The target is a PilZ domain-containing protein from Hoeflea.

Target sequence: MKPKNYLLTRSGEAPRETRRVYPRRDANCPVIARVRQREREEQVSIPCWLINLCEDGCLLSSDHFPRKIDDVMLTIPGISSPVRGKARAQGKFTINVRFAKLLRVETVDMVARIKTIPKP

Starting minibinder sequence: MTFEELEKRLKEIVGDDKAVEKVMEKVKEAAKKIPDEPRLVEFEIKAKKKGKEILYGLVVLFDKNGNILGAAIWEIQ

Co-folded model of the target and the binder:
């Protein structure tokens, strides 16, 4: 039998039940990101803005991100415990963070309802 | 953002001037505390509209010197 489409299976790879895609919700609220750069031990607190999030990650923007961020700990409004994660992609003014533990859907939806107060 | 700008916007959003003035006292007090790093501080606003009580969450992002970098609000439900 000839292999059909690589969409069905991948040679040499076992299926992983933990692979998920969660829709991102737009967000607009301030966040403190406590970050550690690769090759360093100290943490730095970076004020930033939450652009979107889902159960397993978020996109943050800031003018103050140092380069080569590795570990991240986020203070997100409405969430009592810090949200731990790893930086996965880092642009000039953005970082994508993968959370160590999934957020509950109710938590994600609540954060998405937070609205930045515009200047007069 | 200045404290006056924040207060003005909160009064427009919340619609209870006394409740906003109360929370602004707490916001100004929090701004004076110094860990010398950026901080995110949460506050609650208990507002009265038409005899009903509405709770708001307020978060204020301060820089290391206590200046307001931004703020956000939501209804607590």
């Amino acid at each position: 039998m000839k292999p059909k489409n690589y969409l069905l299976t991948r040679s040499g790879e076992a299926p992983r039940e933990t692979r998920r895609v969660y829709p991102r919700r737009d967000a607009n609220c301030p966040v403190i990101a406590r970050v550690r750069q690769r090759e360093r031990e100290e943490q730095v607190s970076i004020p930033c803005w939450l652009i979107n999030l889902c159960e397993d990650g978020c996109l943050l923007s800031s003018d103050h991100f140092p380069r080569k961020i590795d570990d991240v700990m986020l203070t997100i409004p409405g969430i009592s415990s810090p949200v731990r994660g790893k930086a996965r992609a880092q642009g000039k003014f953005t970082i994508n963070v993968r959370f160590a533990k999934l957020l509950r859907v109710e938590t994600v939806d609540m954060v998405a309802r937070i609205k930045t107060i515009p200047k007069p | 953002m200045t404290f006056e700008e924040l207060e003005k916007r909160l009064k427009e959003i919340v619609g209870d001037d006394k409740a906003v003035e109360k929370v602004m006292e707490k916001v100004k007090e929090a701004a004076k505390k110094i860990p010398d790093e950026p901080r995110l501080v949460e506050f609650e606003i208990k507002a009265k509209k038409k005899g009903k009580e509405i709770l708001y969450g307020l978060v204020v992002l301060f820089d290391k010197n206590g200046n307001i970098l931004g703020a956000a609000i939501w209804e607590i439900q």

All structures and outcomes described here are a model's predictions, plausible but never checked by experiment.

## Mutant 1: a loop and strand 3

The binder's glutamate 37 went to glutamine, proline 38 to tyrosine and alanine 72 to phenylalanine. Glu37 had formed a salt bridge with target Arg34 and a hydrogen bond with target Ser45, while Pro38 lay against target Pro47 and Ala72 against target Pro30.

The mutant was predicted to bind worse, so the starting design remained the parent, the best design so far. Phe72 reached more target surface, but binder Val59 and Leu61 lost target Pro30, and neutral Gln37 kept only the hydrogen bond. Crowding or the missing charge may have been responsible.

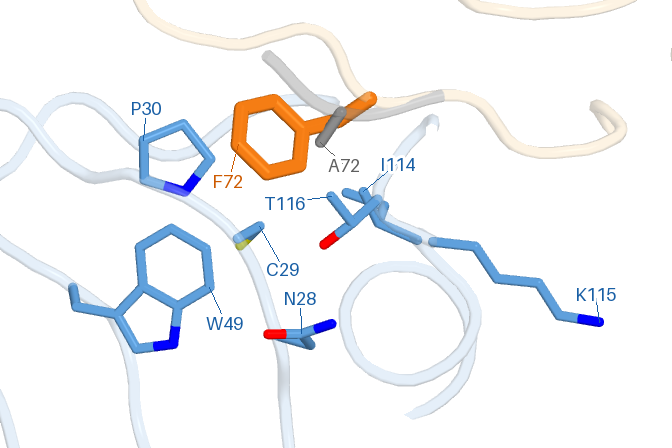
Alanine 72 to phenylalanine near target Pro30 and Trp49, with the old side chain gray, the new one orange and target residues blue. Only one of the repeated predictions is pictured each time, with dashes for its possible hydrogen bonds; some don't hold up in repeat predictions, and the text doesn't count them.

## Mutant 2: positions 37, 39, 71 and 72

Glutamate 37 changed to tyrosine, arginine 39 to glutamate, alanine 71 to leucine and alanine 72 to isoleucine. Arg39 had grazed target Ile32, and Ala71 had shared a backbone hydrogen bond with target Ile117.

A large predicted loss followed. The binder could not be placed reliably, leaving no contacts to explain why.

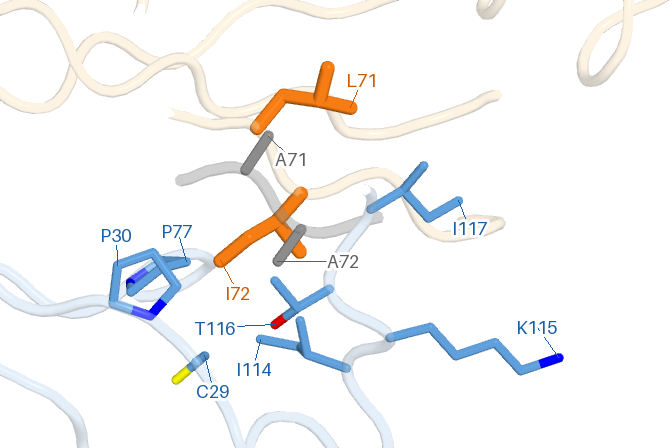
Alanine 71 to leucine and alanine 72 to isoleucine, near target Pro30 and Ile117.

## Mutant 3: branched residues in strand 3

This mutant took glutamate 37 to aspartate, alanine 71 to valine, alanine 72 to isoleucine and tryptophan 74 to valine. Trp74 had rested against target Pro77 and Ile114.

It underperformed badly in silico, again without a trustworthy binding position. Branched side chains may fit poorly at 71 and 72, though no mutation was tested alone.

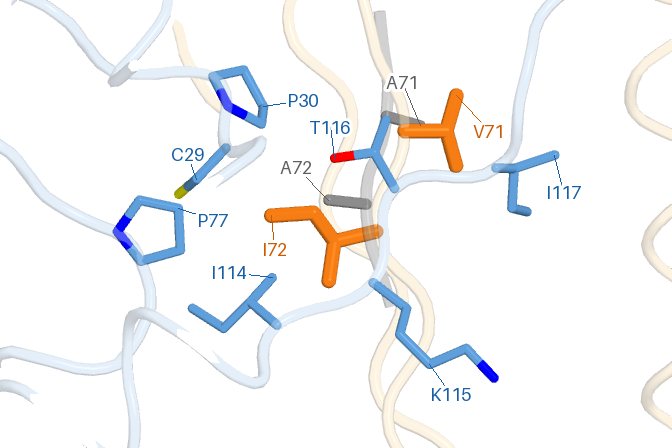
Alanine 71 to valine and alanine 72 to isoleucine, near target Pro30 and Ile117.

## Mutant 4: along helix 1

Lysine 8 went to isoleucine, arginine 9 to serine and glutamate 12 to lysine. Lys8 had touched target Pro120, Arg9 had stretched along target Ile117 to Pro120 while hydrogen bonding to the backbone, and Glu12 had no steady partner.

The result was a predicted gain, and this mutant became the parent. Ile8 still met target Pro120, Lys12 brushed it, and Ser9 kept the hydrogen bond to target Pro118. Nonpolar isoleucine plausibly suited the proline ring better than lysine had.

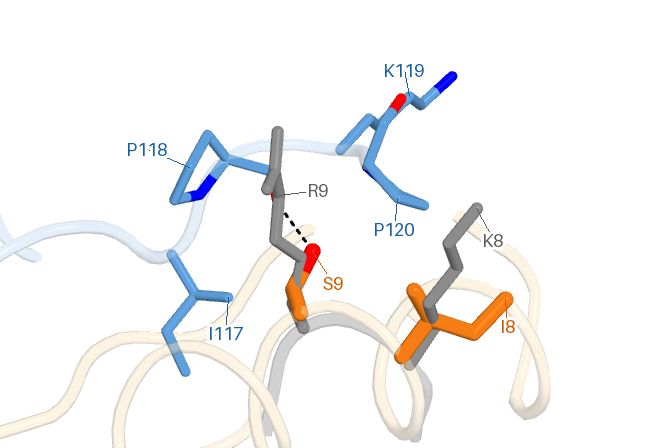
Lysine 8 to isoleucine and arginine 9 to serine, beside target Ile117 through Pro120.

## Mutant 5: the periphery

Glutamate 25 changed to lysine, arginine 39 to alanine and glutamine 77 to asparagine. Only Arg39 had reached the target, skimming its Ile32.

Predicted binding was essentially unchanged, and the parent stayed. Ala39 made the same light contact, suggesting that the arginine contributed little.

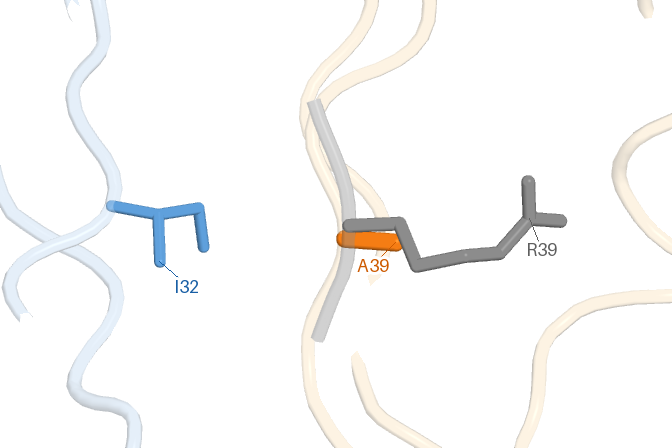
Arginine 39 to alanine, beside target Ile32.

## Mutant 6: position 8 and distant sites

The mutations were isoleucine 8 to lysine, valine 23 to leucine, glycine 51 to lysine and isoleucine 76 to glutamate. Only Ile8 had a steady partner, target Pro120.

Together they were expected to reduce affinity. Lys8 still touched that proline, and binder Leu40 gained target Val31 and Ile32, so the contacts offered no clear explanation.

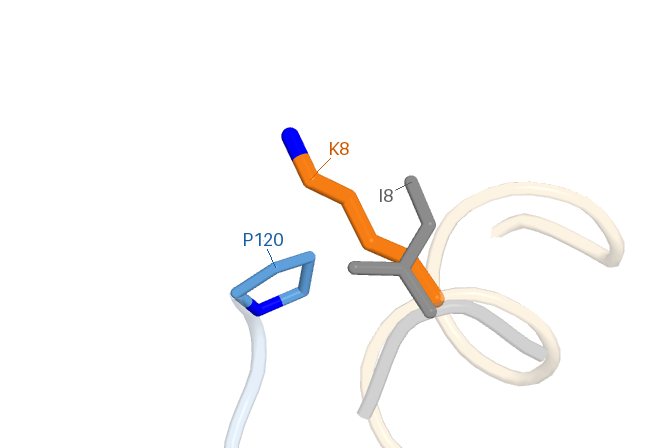
Isoleucine 8 to lysine, beside target Pro120.

## Mutant 7: around target Ile117

Leucine 6 went to tryptophan, lysine 12 to serine, glutamate 42 to leucine and alanine 71 to methionine. Leu6 and Ala71 had flanked target Ile117, Lys12 had brushed target Pro120, and Glu42 had hydrogen bonded to the backbone of target Gly78.

This combination was predicted to diminish binding. Trp6 and Met71 kept their partner, but Leu42 could not form the hydrogen bond. Binder Ile8 and Ser9 also let go of the target's tail, perhaps because the added bulk nudged helix 1.

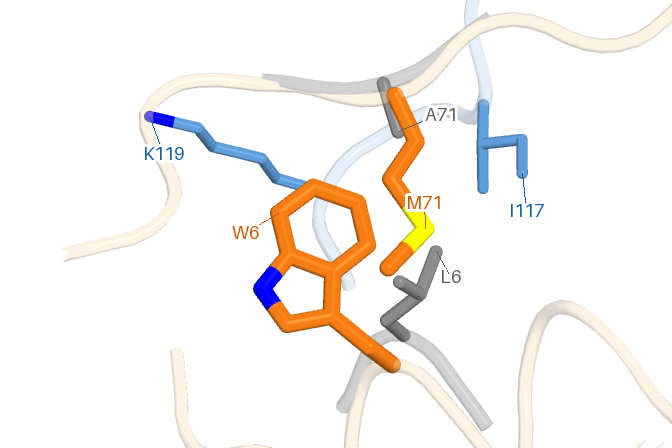
Leucine 6 to tryptophan and alanine 71 to methionine, near target Ile117 and Lys119.

## Mutant 8: moving acidic groups

Glutamate 5 changed to valine, glutamate 37 to histidine and glutamine 77 to aspartate. Glu5 had leaned on target Pro120, Glu37 had held target Arg34 and Ser45, and Gln77 had been free.

The mutant was predicted to bind far worse. Val5 kept its contact and Asp77 grazed target Arg113, but His37 had no steady partner. Losing the salt bridge and hydrogen bond was the likeliest cause.

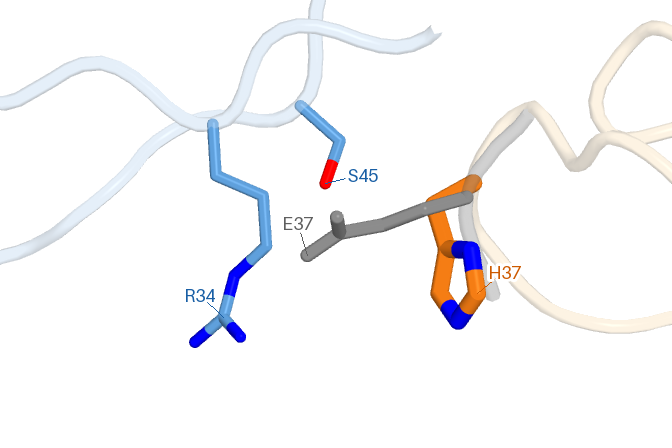
Glutamate 37 to histidine, near target Arg34 and Ser45.

## Mutant 9: aromatics at 9 and 69

Serine 9 went to tyrosine, arginine 39 to leucine and leucine 69 to phenylalanine. Their respective target partners had been Pro118, Ile32 (faintly) and Pro47.

Affinity was expected to fall sharply. Phe69 extended to target Cys48 and Trp49, while Tyr9 lay on target Ile117 and Pro118 without serine's hydrogen bond. Binder Ile8 and Ile13 lost their contacts, hinting that the ring displaced helix 1.

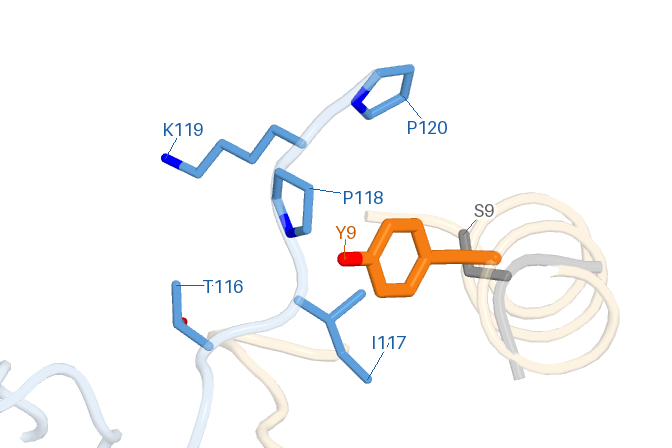
Serine 9 to tyrosine, beside target Thr116 through Pro120.

## Mutant 10: across the sheet

This mutant took proline 38 to threonine, valine 59 to phenylalanine, alanine 72 to glutamine and isoleucine 73 to glutamate. Pro38 had touched target Pro47, Ala72 target Pro30, and Val59 target Pro30 and Pro77. Ile73 had met target Ile117 and paired backbones with target Lys115.

The predicted loss was large, and no dependable complex emerged. Larger residues facing target Pro30 may have held the surfaces apart, though no contacts were available to confirm it.

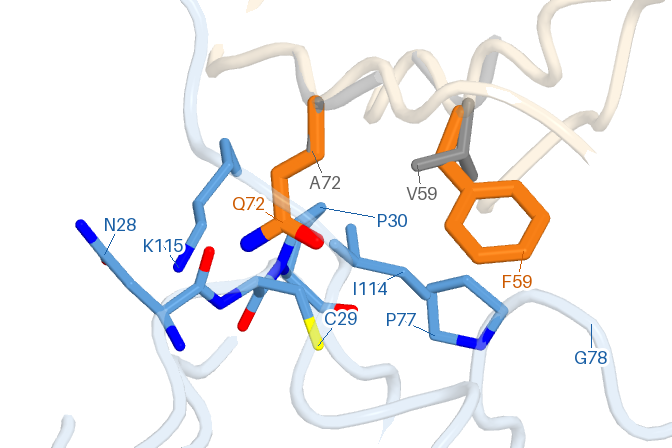
Alanine 72 to glutamine and valine 59 to phenylalanine, overlaid on the parent's pose near target Pro30 and Pro77.

## Mutant 11: positions 9, 37 and 40

Serine 9 changed to methionine, glutamate 37 to leucine and leucine 40 to lysine. Ser9 had bonded to target Pro118 and Glu37 to target Arg34 and Ser45, while Leu40 had covered target Pro30, Thr75 and Pro77.

In silico, the mutant fell far short of its parent. Met9 spread along the target's tail, but Leu37 disengaged and Lys40 only skimmed target Thr75. The design probably suffered both from losing the salt bridge and from putting charge on a largely nonpolar patch.

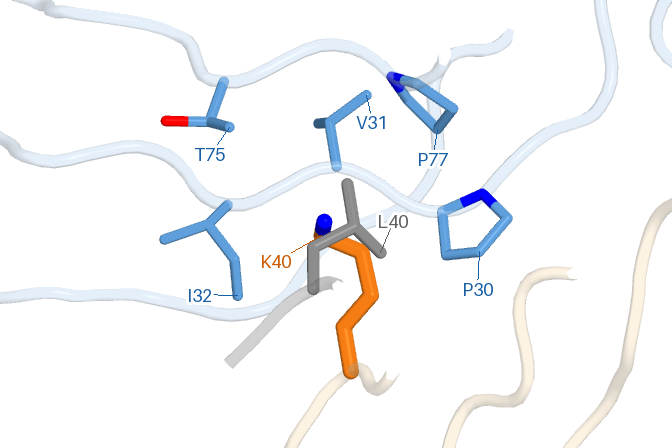
Leucine 40 to lysine, near target Pro30, Thr75 and Pro77.

## Mutant 12: a set of tyrosines

Serine 9, valine 59 and alanine 71 each went to tyrosine. Ser9 and Ala71 had hydrogen bonded to the target's tail, and Val59 had sat against target Pro30 and Pro77.

These mutations were predicted to diminish binding greatly. Tyr59 gained a hydrogen bond to target Gly78, but Tyr71 lost the backbone pairing with target Ile117, and much of helix 1 disengaged. The rings were probably too bulky for this close fit.

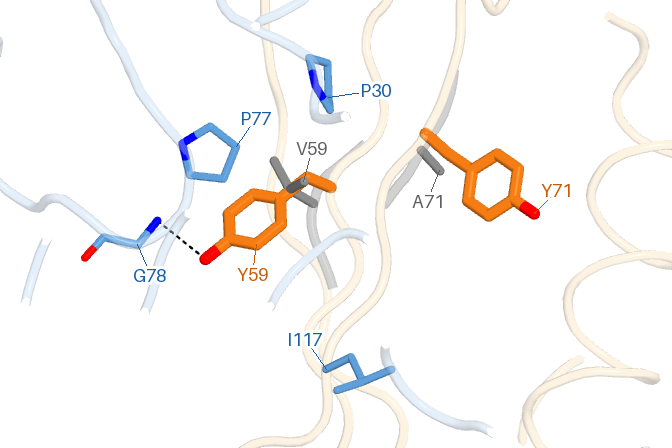
Alanine 71 and valine 59 to tyrosine, near target Pro30, Pro77, Gly78 and Ile117.

## Mutant 13: strand 1 and position 10

Leucine 10 went to isoleucine, leucine 40 to asparagine and glutamate 42 to tyrosine. Leu10 had touched target Ile117, Leu40 the patch around target Pro30, and Glu42 the backbone of target Gly78.

Predicted binding was much worse. Ile10 kept its partner, but Asn40 made only glancing contacts, and Tyr42 traded the hydrogen bond for contact with target Pro77. A polar residue at 40 again looked ill suited.

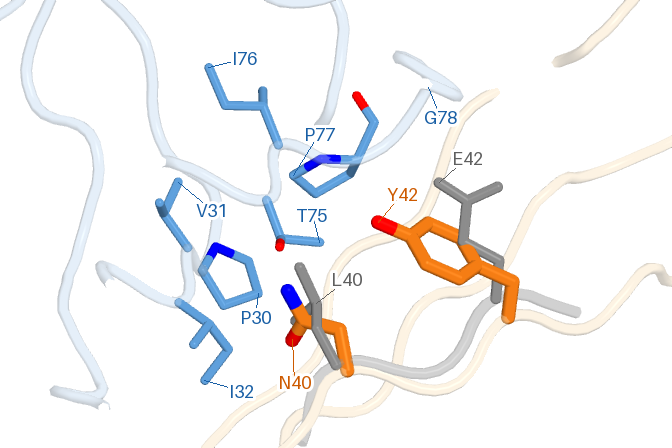
Leucine 40 to asparagine and glutamate 42 to tyrosine, near target Pro30, Pro77 and Gly78.

## Mutant 14: around target Pro77

Arginine 39 changed to glutamine, glutamate 44 to proline, valine 59 to alanine and tryptophan 74 to tyrosine. Arg39 had grazed target Ile32, and Glu44 had no steady partner. Val59 had touched target Pro30 and Pro77, and Trp74 target Pro77, Gly78 and Ile114.

The mutant outperformed the parent in silico and replaced it. Ala59 kept only target Pro77, Tyr74 retained tryptophan's partners, and Gln39 and Pro44 added none. Smaller side chains may have let the sheet settle more comfortably, but the contacts did not single out a cause.

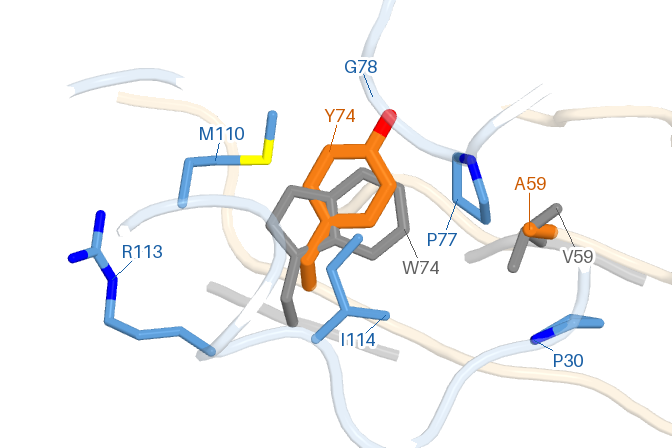
Tryptophan 74 to tyrosine and valine 59 to alanine, near target Pro30, Pro77 and Ile114.

## Mutant 15: positions 5, 37 and 40

Glutamate 5 went to isoleucine, glutamate 37 to tyrosine and leucine 40 to methionine. Glu5 had met target Pro120, Glu37 target Arg34 and Ser45, and Leu40 target Pro30, Thr75 and Pro77.

The changes were expected to reduce affinity substantially. Ile5 and Met40 preserved their positions' contacts, but Tyr37 merely rested on target Ser45, and binder Ile8 and Ser9 released the tail. The missing salt bridge was again a likely contributor.

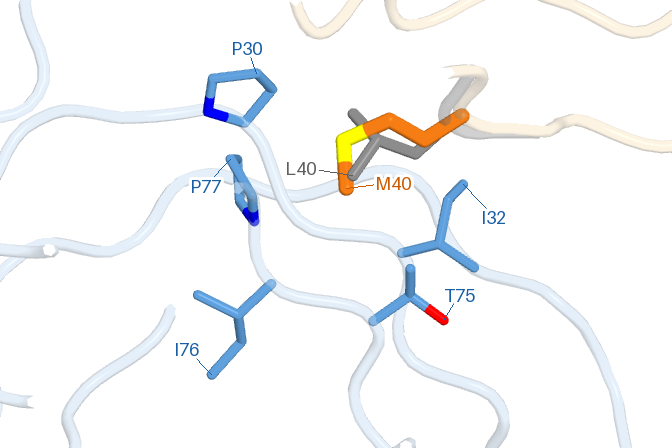
Leucine 40 to methionine, near target Pro30 and Thr75 through Pro77.

## Mutant 16: surface acids

The mutations were glutamate 5 to aspartate, glutamate 25 to lysine and aspartate 36 to asparagine. Only Glu5 had a steady contact, with target Pro120.

There was no appreciable predicted gain or loss, so the parent was kept. Asp5 still reached the proline, suggesting that a shorter acid sufficed.

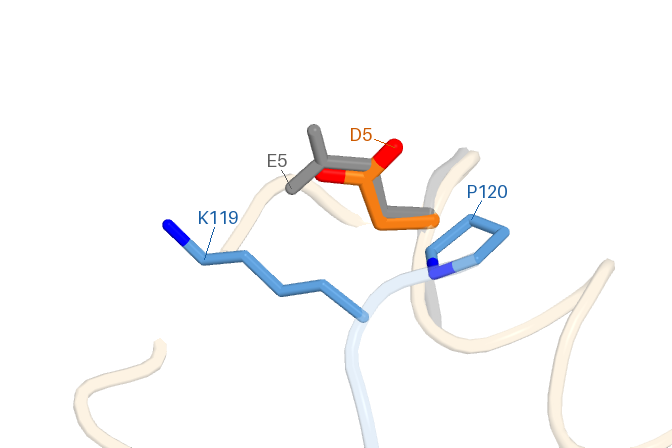
Glutamate 5 to aspartate, beside target Lys119 and Pro120.

## Mutant 17: positions 5, 70 and 73

Glutamate 5 changed to arginine, glycine 70 to serine and isoleucine 73 to aspartate. Glu5 had touched target Pro120, Gly70 had brushed target Trp49, and Ile73 had engaged target Lys115 and Ile117.

This mutant underperformed in silico. Ser70 made only light contacts, and binder Arg5, Ile8 and Ser9 lost their hold on the tail. Asp73 kept isoleucine's contacts, but its charge was probably a poor neighbor for target Ile117.

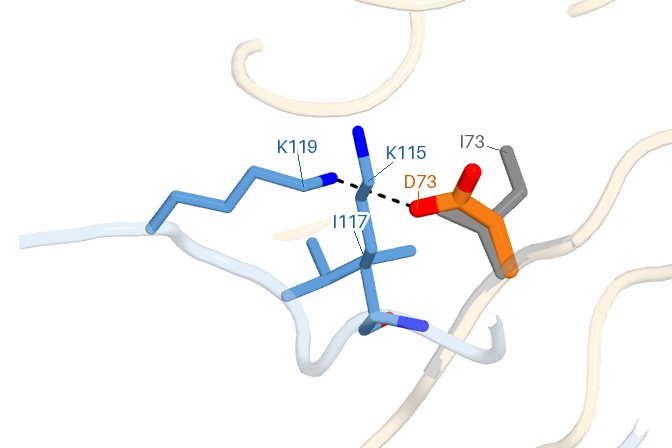
Isoleucine 73 to aspartate, near target Lys115, Ile117 and Lys119.

## Mutant 18: conservative swaps

Lysine 12 went to arginine, leucine 40 to isoleucine, glutamate 42 to glutamine and glycine 70 to alanine. Lys12 and Gly70 had only skimmed the target. Leu40 had covered target Pro30, Thr75 and Pro77, and Glu42 had met target Pro77 and Gly78.

The outcome was a predicted loss. Ala70 settled against target Pro30 and Trp49, but Ile40 exchanged target Pro30 and Thr75 for Val31 and Ile32, and Gln42 left target Pro77 while keeping its hydrogen bond. Shape at 40 may therefore matter alongside hydrophobicity.

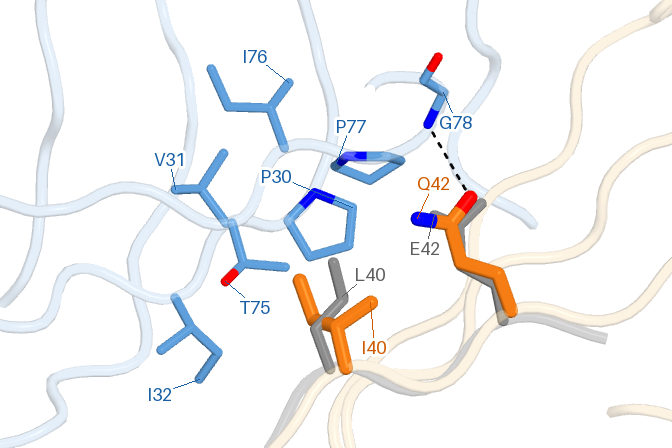
Leucine 40 to isoleucine and glutamate 42 to glutamine, near target Pro30, Ile32, Pro77 and Gly78.

## What this target wants

The best design was mutant 14, which also carried the mutations of mutant 4 and was predicted to bind far better than the start, with a confidently modelled interface.

Final sequence: MTFEELEISLKKIVGDDKAVEKVMEKVKEAAKKIPDEPQLVEFPIKAKKKGKEILYGLAVLFDKNGNILGAAIYEIQ

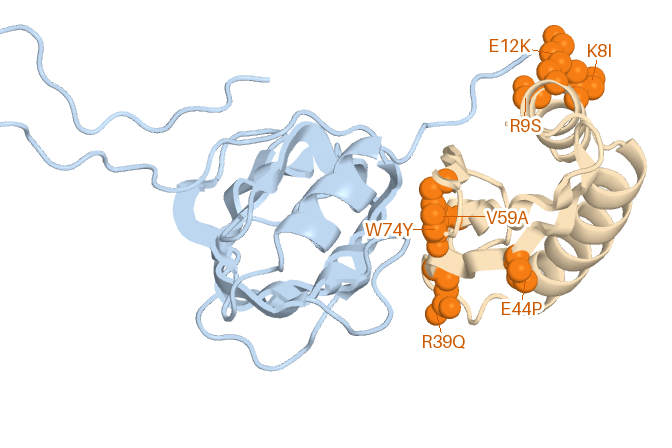
The final complex, with the target pale blue, the binder pale orange and side chains that differ from the start as orange spheres.

The predictions favor a binder that pairs its backbone at 71 and 73 with target Ile117 and Lys115, and surrounds that isoleucine with nonpolar residues at 6, 10, 13 and 73. Binder Ile8 and Ser9 hold the tail farther along. Over target Pro30 and Pro77, the favored binder surface has leucines at 40 and 61, alanines at 59 and 72, and an aromatic such as tyrosine at 74.

The favored polar anchors are binder Glu37, facing target Arg34 and Ser45, and binder Glu42, facing the backbone of target Gly78. Every mutant that replaced either was predicted to bind worse, though always alongside other mutations.

With the same caveat, the predictions argue against polar residues at binder position 40, acids at 73 and added bulk at 9, 59, 71 or 72. Larger side chains often gained contacts of their own while their neighbors lost theirs.